Engineer: The target is azurin from Luteimonas aestuarii, possibly one domain of it, and the binder is a 72-residue minibinder.
Azurin sequence: MDADSRAADVAGCATILTSNDAMQFDADAIVIPASCASFTIHLTHVGTLPIGAMGHNVVIARAADMPAIVADGMAATPRHIKPGDTRVIAHTDMIGGGGSTSVTFDVALVREGGPYRFFCSFPGHLARMQGSLQVQ
Starting binder, the first template: RKELERLLEEGLERFNRFFLRRGNPESPEFVRLYERAQESLVDVFLRSDDPEELQEEFDRFMEILWDYHEKQ

This is the structural model for those sequences.
Amino acid sequence: MDADSRAADVAGCATILTSNDAMQFDADAIVIPASCASFTIHLTHVGTLPIGAMGHNVVIARAADMPAIVADGMAATPRHIKPGDTRVIAHTDMIGGGGSTSVTFDVALVREGGPYRFFCSFPGHLARMQGSLQVQ
Amino acid sequence: RKELERLLEEGLERFNRFFLRRGNPESPEFVRLYERAQESLVDVFLRSDDPEELQEEFDRFMEILWDYHEKQ
Repeated sequence: MDADSRAADVAGCATILTSNDAMQFDADAIVIPASCASFTIHLTHVGTLPIGAMGHNVVIARAADMPAIVADGMAATPRHIKPGDTRVIAHTDMIGGGGSTSVTFDVALVREGGPYRFFCSFPGHLARMQGSLQVQ
Repeated sequence: RKELERLLEEGLERFNRFFLRRGNPESPEFVRLYERAQESLVDVFLRSDDPEELQEEFDRFMEILWDYHEKQ
């Protein structure tokens, strides 16, 4: 597998996004095929550090909402998403090293408007763990 | 290598606890400083096998975070 960390590899209407103990996703862009009615992001954490030290999730939201979502989630332990945050379009569970999780969401939610981002909301991770999300 | 991982885990957890108890999530400057502390400790972990170097970096950022907190 090519180690290019730009666009995620999309197969059908799903992708696998890999995260690690270096606070990295293996992609900085997700391009959803326009033909998809729903899309699934599978998140894996290939590191060894526990969820409390190096937890990762994937949150999808409008770029304009991203900083506030992360700020509001910092104290919302253990999930780091403010309960009832209507700005969050979709999110996975928080996982630690060795874990995996997924989320499936309606592509109509991100087809128009935007720009949209995917990001990790674990405290301190945003600067290194974000990317673009778009429908093409 | 187990010792280094334990030190990293402990350091990151202590940064998190400091932020939850003393931090201000509404301050962009404090949030950015906290992010830099996490990043720097992980970066030392990745480039060094020396537990003393990791401990020194943790101590440095803890002092920086305390100094910023006391000026608020």

Analyst: Structures and outcomes alike are computed: each effect is read from how a structure prediction model rates the interface, and no experiment has confirmed any of them.

Engineer: Step 1 pairs two mutations, L12M in the binder's helix 1 and D43Y in its helix 2. Does the L12M, D43Y variant bind azurin more tightly than the template does?

Analyst: The model gives the template no trustworthy placement on azurin, so I can't say what L12 or D43 touches. The prediction is no, less tightly. The variant has no reliable placement either, so the contacts offer no reason, and the two mutations can't be separated. The template stays as it was.

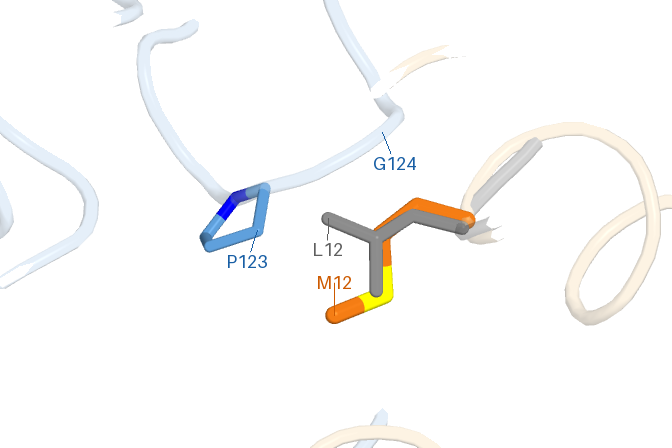
L12M, with the old side chain in gray, the new one in orange and azurin's P123 and G124 in blue; the old binder is laid onto the new pose. Only one of the repeated predictions is pictured each time, with dashes for its possible hydrogen bonds; some don't hold up in repeat predictions, and the text doesn't count them.

Engineer: Step 2 is E9Y, in helix 1, swapping a negative charge for a large aromatic ring. E9's contacts are just as unclear. Could E9Y weaken the interaction with azurin?

Analyst: Yes, it likely weakens it, by the model's estimate. Y9 has no dependable contacts, so the cause stays open. The template is unchanged.

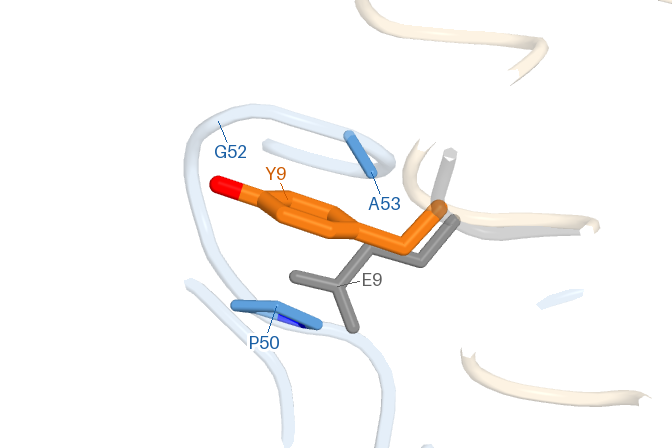
E9Y, shown with azurin's P50, G52 and A53.

Engineer: Step 3 is L8W, also in helix 1. It trades one greasy side chain for a bulkier, aromatic one, again with no known contacts for the old residue. Does it weaken or strengthen the binder's grip on azurin?

Analyst: It weakens it, according to the prediction. W8 can't be placed with confidence, so whether its size is the problem is unknown. L8 stays in the template.

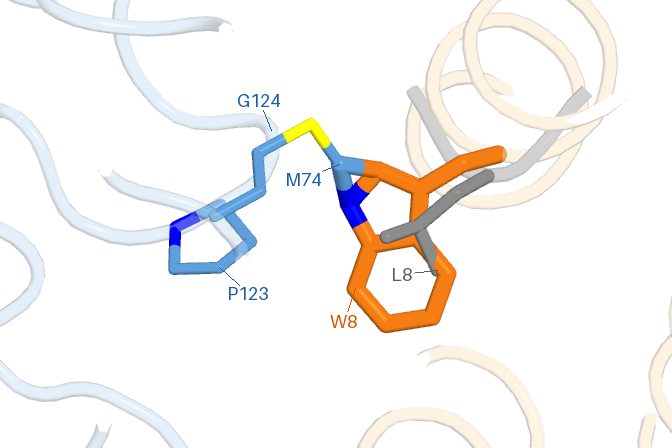
L8W, shown with azurin's M74, P123 and G124; the old binder is laid onto the new pose.

Engineer: Step 4 returns to helix 1 with L12N, a polar side chain in place of a greasy one. L12's contacts are still unresolved. Does the L12N variant still hold onto azurin as well as before?

Analyst: Yes, about as well, as modelled. With no reliable pose before or after, the result says little about what position 12 needs. A tie doesn't replace the template, so L12 stays.

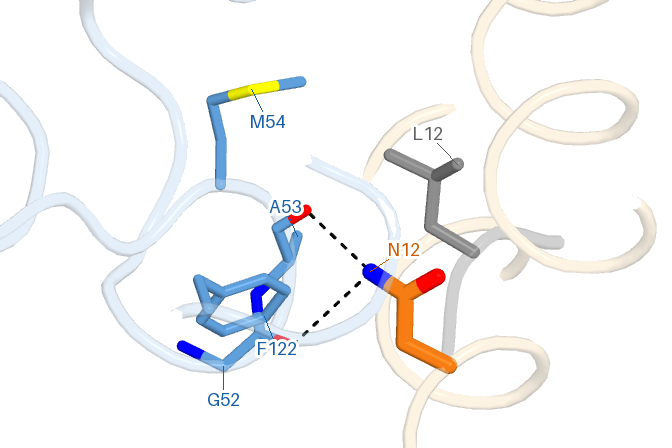
L12N, shown with azurin's G52, A53, M54 and F122.

Engineer: Step 5 combines E5M in helix 1 with Y34F in helix 2. The first removes a charge, the second only a hydroxyl, and neither old residue has a known contact. Does this variant bind more tightly than the template?

Analyst: No, less tightly, the model predicts. Nothing shows which mutation is responsible, and there are no clear contacts to help. Neither is carried forward.

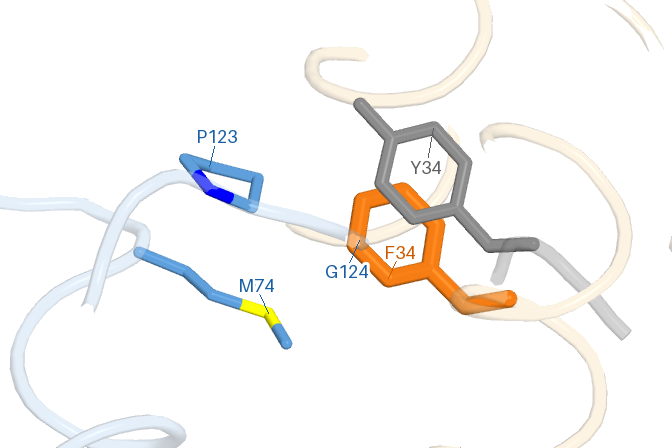
Y34F, shown with azurin's M74, P123 and G124.

Engineer: Step 6 joins E13K in helix 1, which reverses a charge, to D43S in helix 2, which removes one. What E13 and D43 touch is unknown. Could the pair weaken the interaction?

Analyst: Yes, it is predicted to. Both mutations change the binder's charge, but without a reliable pose I can't tie the loss to either. The template keeps E13 and D43.

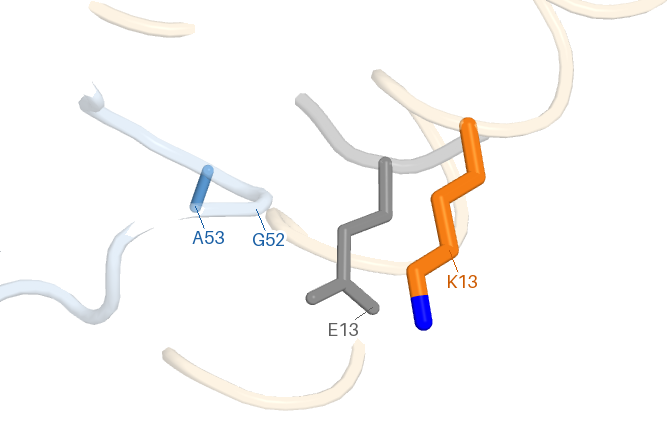
E13K, shown with azurin's G52 and A53.

Engineer: Step 7 is E26Y, in the loop between the helices. It puts an aromatic ring with a hydroxyl where there was a negative charge, and E26 has no readable contact. Does E26Y weaken or strengthen the grip?

Analyst: It strengthens it, and by a large margin in the prediction. Y26 now lies against azurin's A71 and hydrogen-bonds to azurin's D72. A likely reason is that tyrosine offers both a ring for the alanine and a polar group for the aspartate, without glutamate's negative charge beside D72. The template now carries Y26.

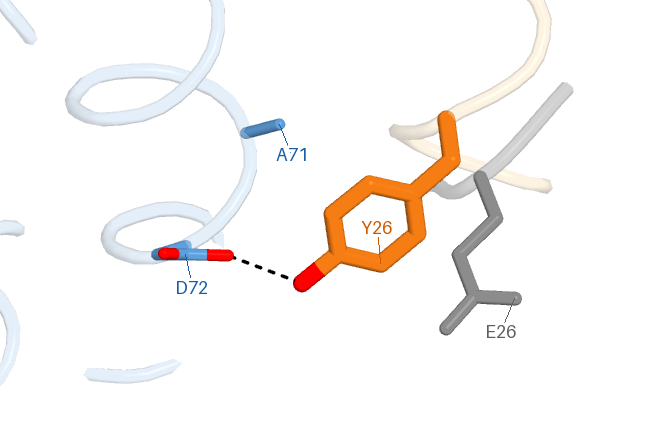
E26Y, shown with azurin's A71 and D72.

Engineer: Step 8 is E35I, in helix 2. In the new template, E35 rests against azurin's G124, and isoleucine would be greasy and uncharged. Does the variant still hold on as well as before?

Analyst: No, it is expected to hold on far less well. I35 still meets G124, so the contacts don't explain the size of the drop. Losing the charge is one possible factor. E35 stays.

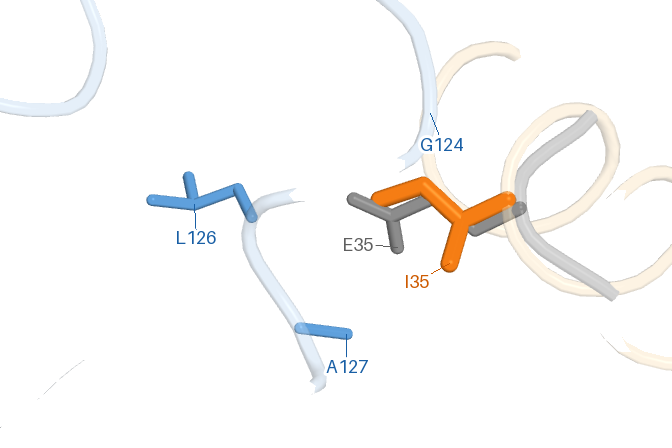
E35I, shown with azurin's G124, L126 and A127.

Engineer: Step 9 is L8E, in helix 1. L8 sits against azurin's L49, greasy on greasy, and the mutation puts a charge there. Does L8E bind more tightly than the template?

Analyst: No, far less tightly in the model, which also loses its confident placement of the binder. Glutamate's charge is probably a poor partner for L49. L8 is kept.

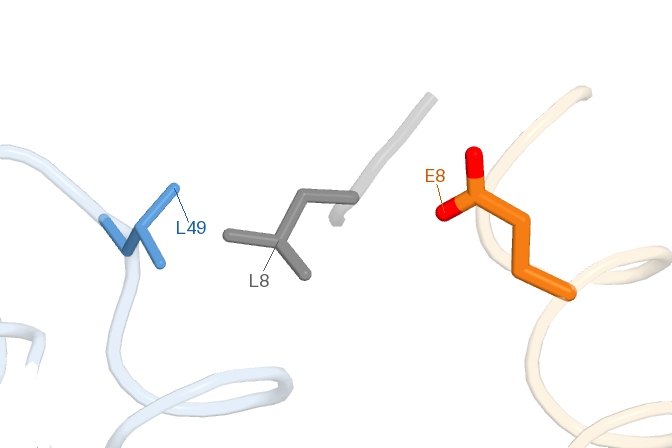
L8E, shown with azurin's L49; the variant is laid onto the earlier design's pose.

Engineer: Step 10 is Y26W, in the loop. Y26 covers A71 and hydrogen-bonds to D72. Tryptophan is also aromatic, but larger and without the hydroxyl. Could Y26W weaken the interaction?

Analyst: Yes, the computed loss is large, and no dependable pose remains. An aromatic ring alone seems not to be enough here; tyrosine's smaller size, its hydroxyl or both may matter. Y26 stays.

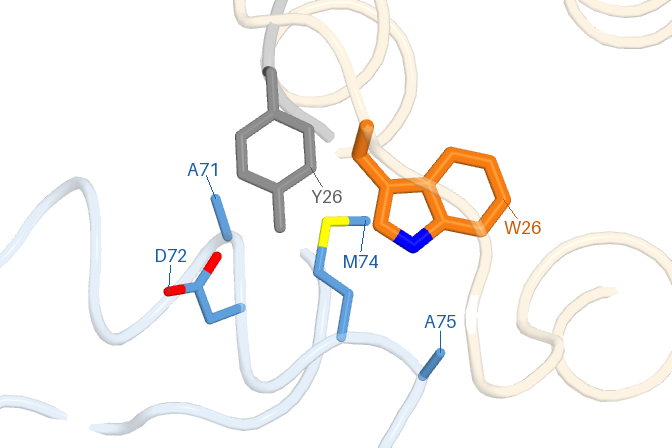
Y26W, shown with azurin's A71, D72, M74 and A75.

Engineer: Step 11 is E9D, in helix 1. E9 lies against azurin's P50, and aspartate keeps the charge on a shorter side chain. Does E9D weaken or strengthen the grip?

Analyst: It weakens it, by a wide margin in the prediction. D9 still meets P50 and adds A53, while the binder's Q38 loses its contact with azurin's M23. The shorter side chain may fit less well, but these small shifts don't account for so big a drop. E9 stays.

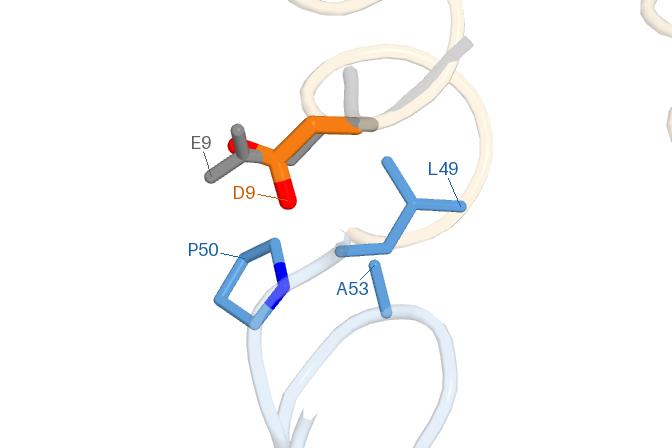
E9D, shown with azurin's L49, P50 and A53.

Engineer: Step 12 is F45Y, in helix 2. F45 has no steady contact with azurin, and the mutation adds only a hydroxyl. Does the variant still hold on as well as before?

Analyst: Yes, and even better, the model predicts. Y45 has no steady contact either. Elsewhere, the binder's E5 now hydrogen-bonds to azurin's T48, though it also sits near D21, which has the same negative charge. How Y45 would bring this about isn't visible in the contacts. The template now carries Y26 and Y45.

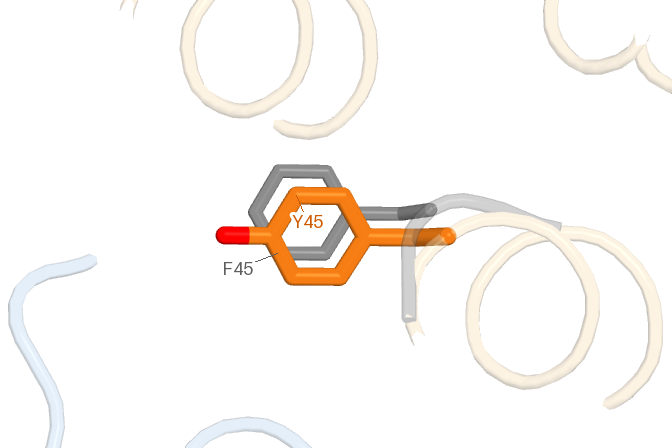
F45Y, a position with no azurin residue close enough to be drawn.

Engineer: Step 13 makes two helix 2 mutations, Y34F and E39S. Y34 lies against azurin's P123 and G124, while E39 reaches M23 and R128. Does this variant bind more tightly than the template?

Analyst: Yes, more tightly, by the model's reckoning. F34 keeps both its neighbors, while S39 keeps R128 and gives up M23. The smaller, uncharged serine makes fewer contacts, so the contact changes don't explain the gain, and the credit can't be divided. Both mutations join the template.

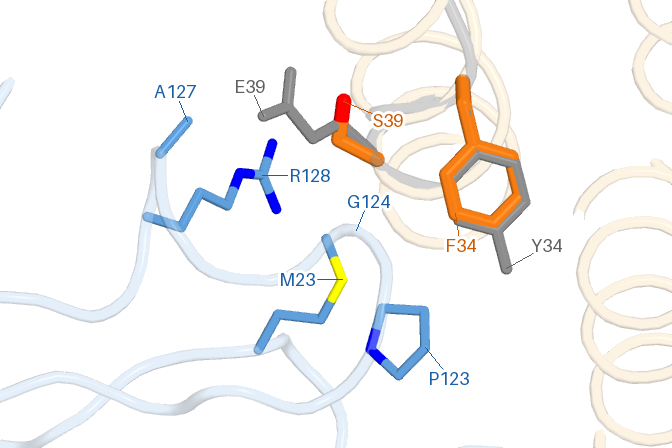
Y34F and E39S, shown with azurin's M23, P123, G124, A127 and R128.

Engineer: Step 14 is V42Y, in helix 2. V42 sits against azurin's A22, and tyrosine is much larger. Could V42Y weaken the interaction?

Analyst: Yes, the predicted weakening is severe. Y42 touches D21 as well as A22, and the binder's V31 picks up M74, so extra contacts don't rescue it. Tyrosine may simply be too bulky beside A22. V42 stays.

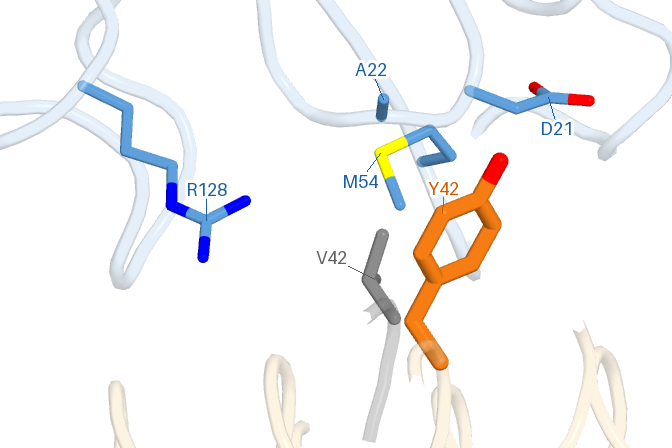
V42Y, shown with azurin's D21, A22, M54 and R128.

Engineer: Step 15 is Q38L, in helix 2. Q38 makes only glancing contact with azurin's M23 and P123, and leucine is greasy. Does Q38L weaken or strengthen the grip?

Analyst: It weakens it, and the modelled effect is large. L38 sits firmly against M23 and G124, and E5 is no longer close to D21. Both changes look favorable on paper, so the contacts don't explain the result. Q38 stays.

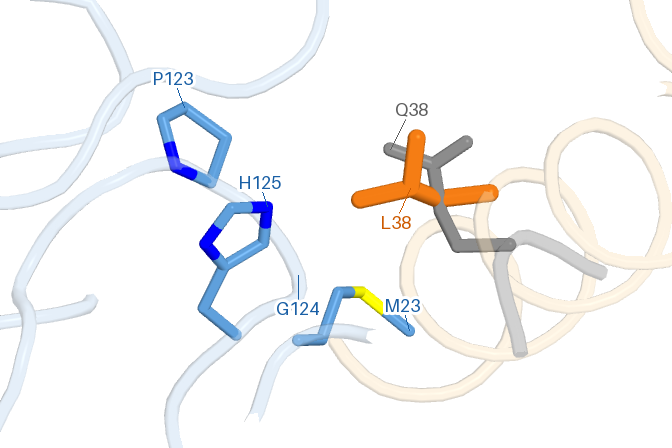
Q38L, shown with azurin's M23, P123, G124 and H125.

Engineer: Step 16 is L20K, in helix 1. L20 lies against azurin's T77, and lysine brings a long, positively charged side chain. Does the variant still hold on as well as before?

Analyst: No, it is predicted to hold on far less well. K20 only grazes T77. V31 gains M74, but P25 and Y26 both lose A71, and Y26 loses its hydrogen bond to D72. The charged lysine probably can't replace leucine's greasy contact, and the neighboring loop loses its hold too. L20 stays.

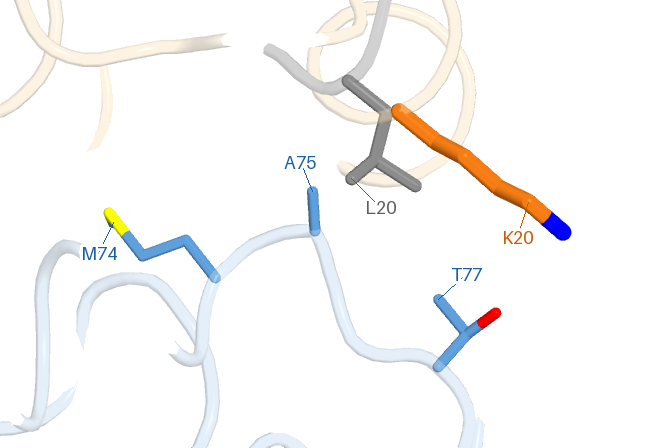
L20K, shown with azurin's M74, A75 and T77.

Engineer: Step 17 tries L12N again, now in a template with a readable pose. L12 sits against azurin's A53. Does L12N bind more tightly than the template this time?

Analyst: No, far less tightly, the model predicts. N12's side chain hydrogen-bonds to A53's backbone, and E5, L8 and E9 shift to L49, A53 and G52. In exchange, E5 loses T48 and its closeness to D21, and E9 loses P50. A polar side chain is probably a poor substitute for leucine against A53. L12 stays.

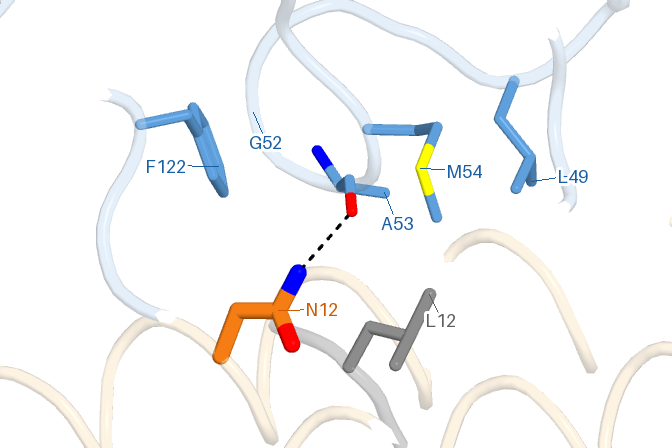
L12N, shown with azurin's L49, G52, A53, M54 and F122.

Engineer: Which design stands as the overall best?

Analyst: The template from step 13, with E26Y, F45Y, Y34F and E39S. It is predicted to be far better than the starting binder, with a confident interface.
Best design: RKELERLLEEGLERFNRFFLRRGNPYSPEFVRLFERAQSSLVDVYLRSDDPEELQEEFDRFMEILWDYHEKQ

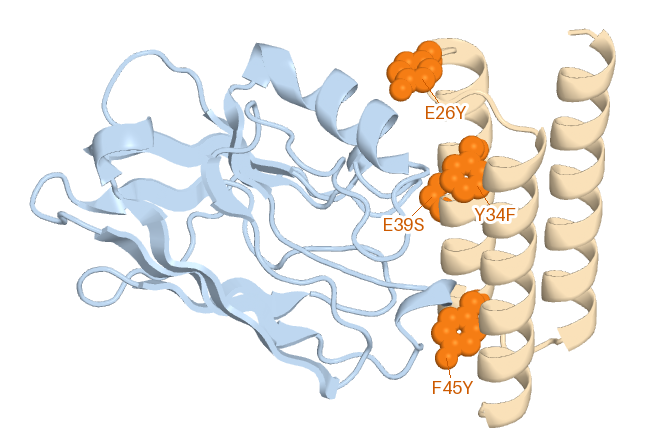
The whole final complex, with azurin in pale blue, the binder in pale orange and the side chains that differ from the start as orange spheres.

Engineer: What does azurin want from a binder at this site?

Analyst: The predictions favor a greasy face on helix 1: L8 against L49, L12 against A53 and L20 against T77. Charge at 8 or 20, or a polar group at 12, costs a lot once the pose is defined. F19 against M74 fits the same pattern but is untested. E9, beside P50, is best left alone, since both tyrosine and the shorter aspartate do worse.

In the loop, position 26 wants tyrosine, for A71 and D72; glutamate and tryptophan both fall far behind. On helix 2, the predictions favor a small greasy residue at 42, beside A22, and keeping E35 and Q38, though the contacts don't say why.

Some lessons stay tentative. D43 forms a salt bridge with R128 in the best design, and both variants that replace it do worse, but each carries a second mutation and lacks a clear pose. F34 appears in one losing pair and one winning pair, so its own effect is unknown, as is that of S39. Y45 helps without touching azurin.

What to avoid, then, is charge against the greasy patches, bulk beside A22, and the assumption that more contacts mean a better predicted grip.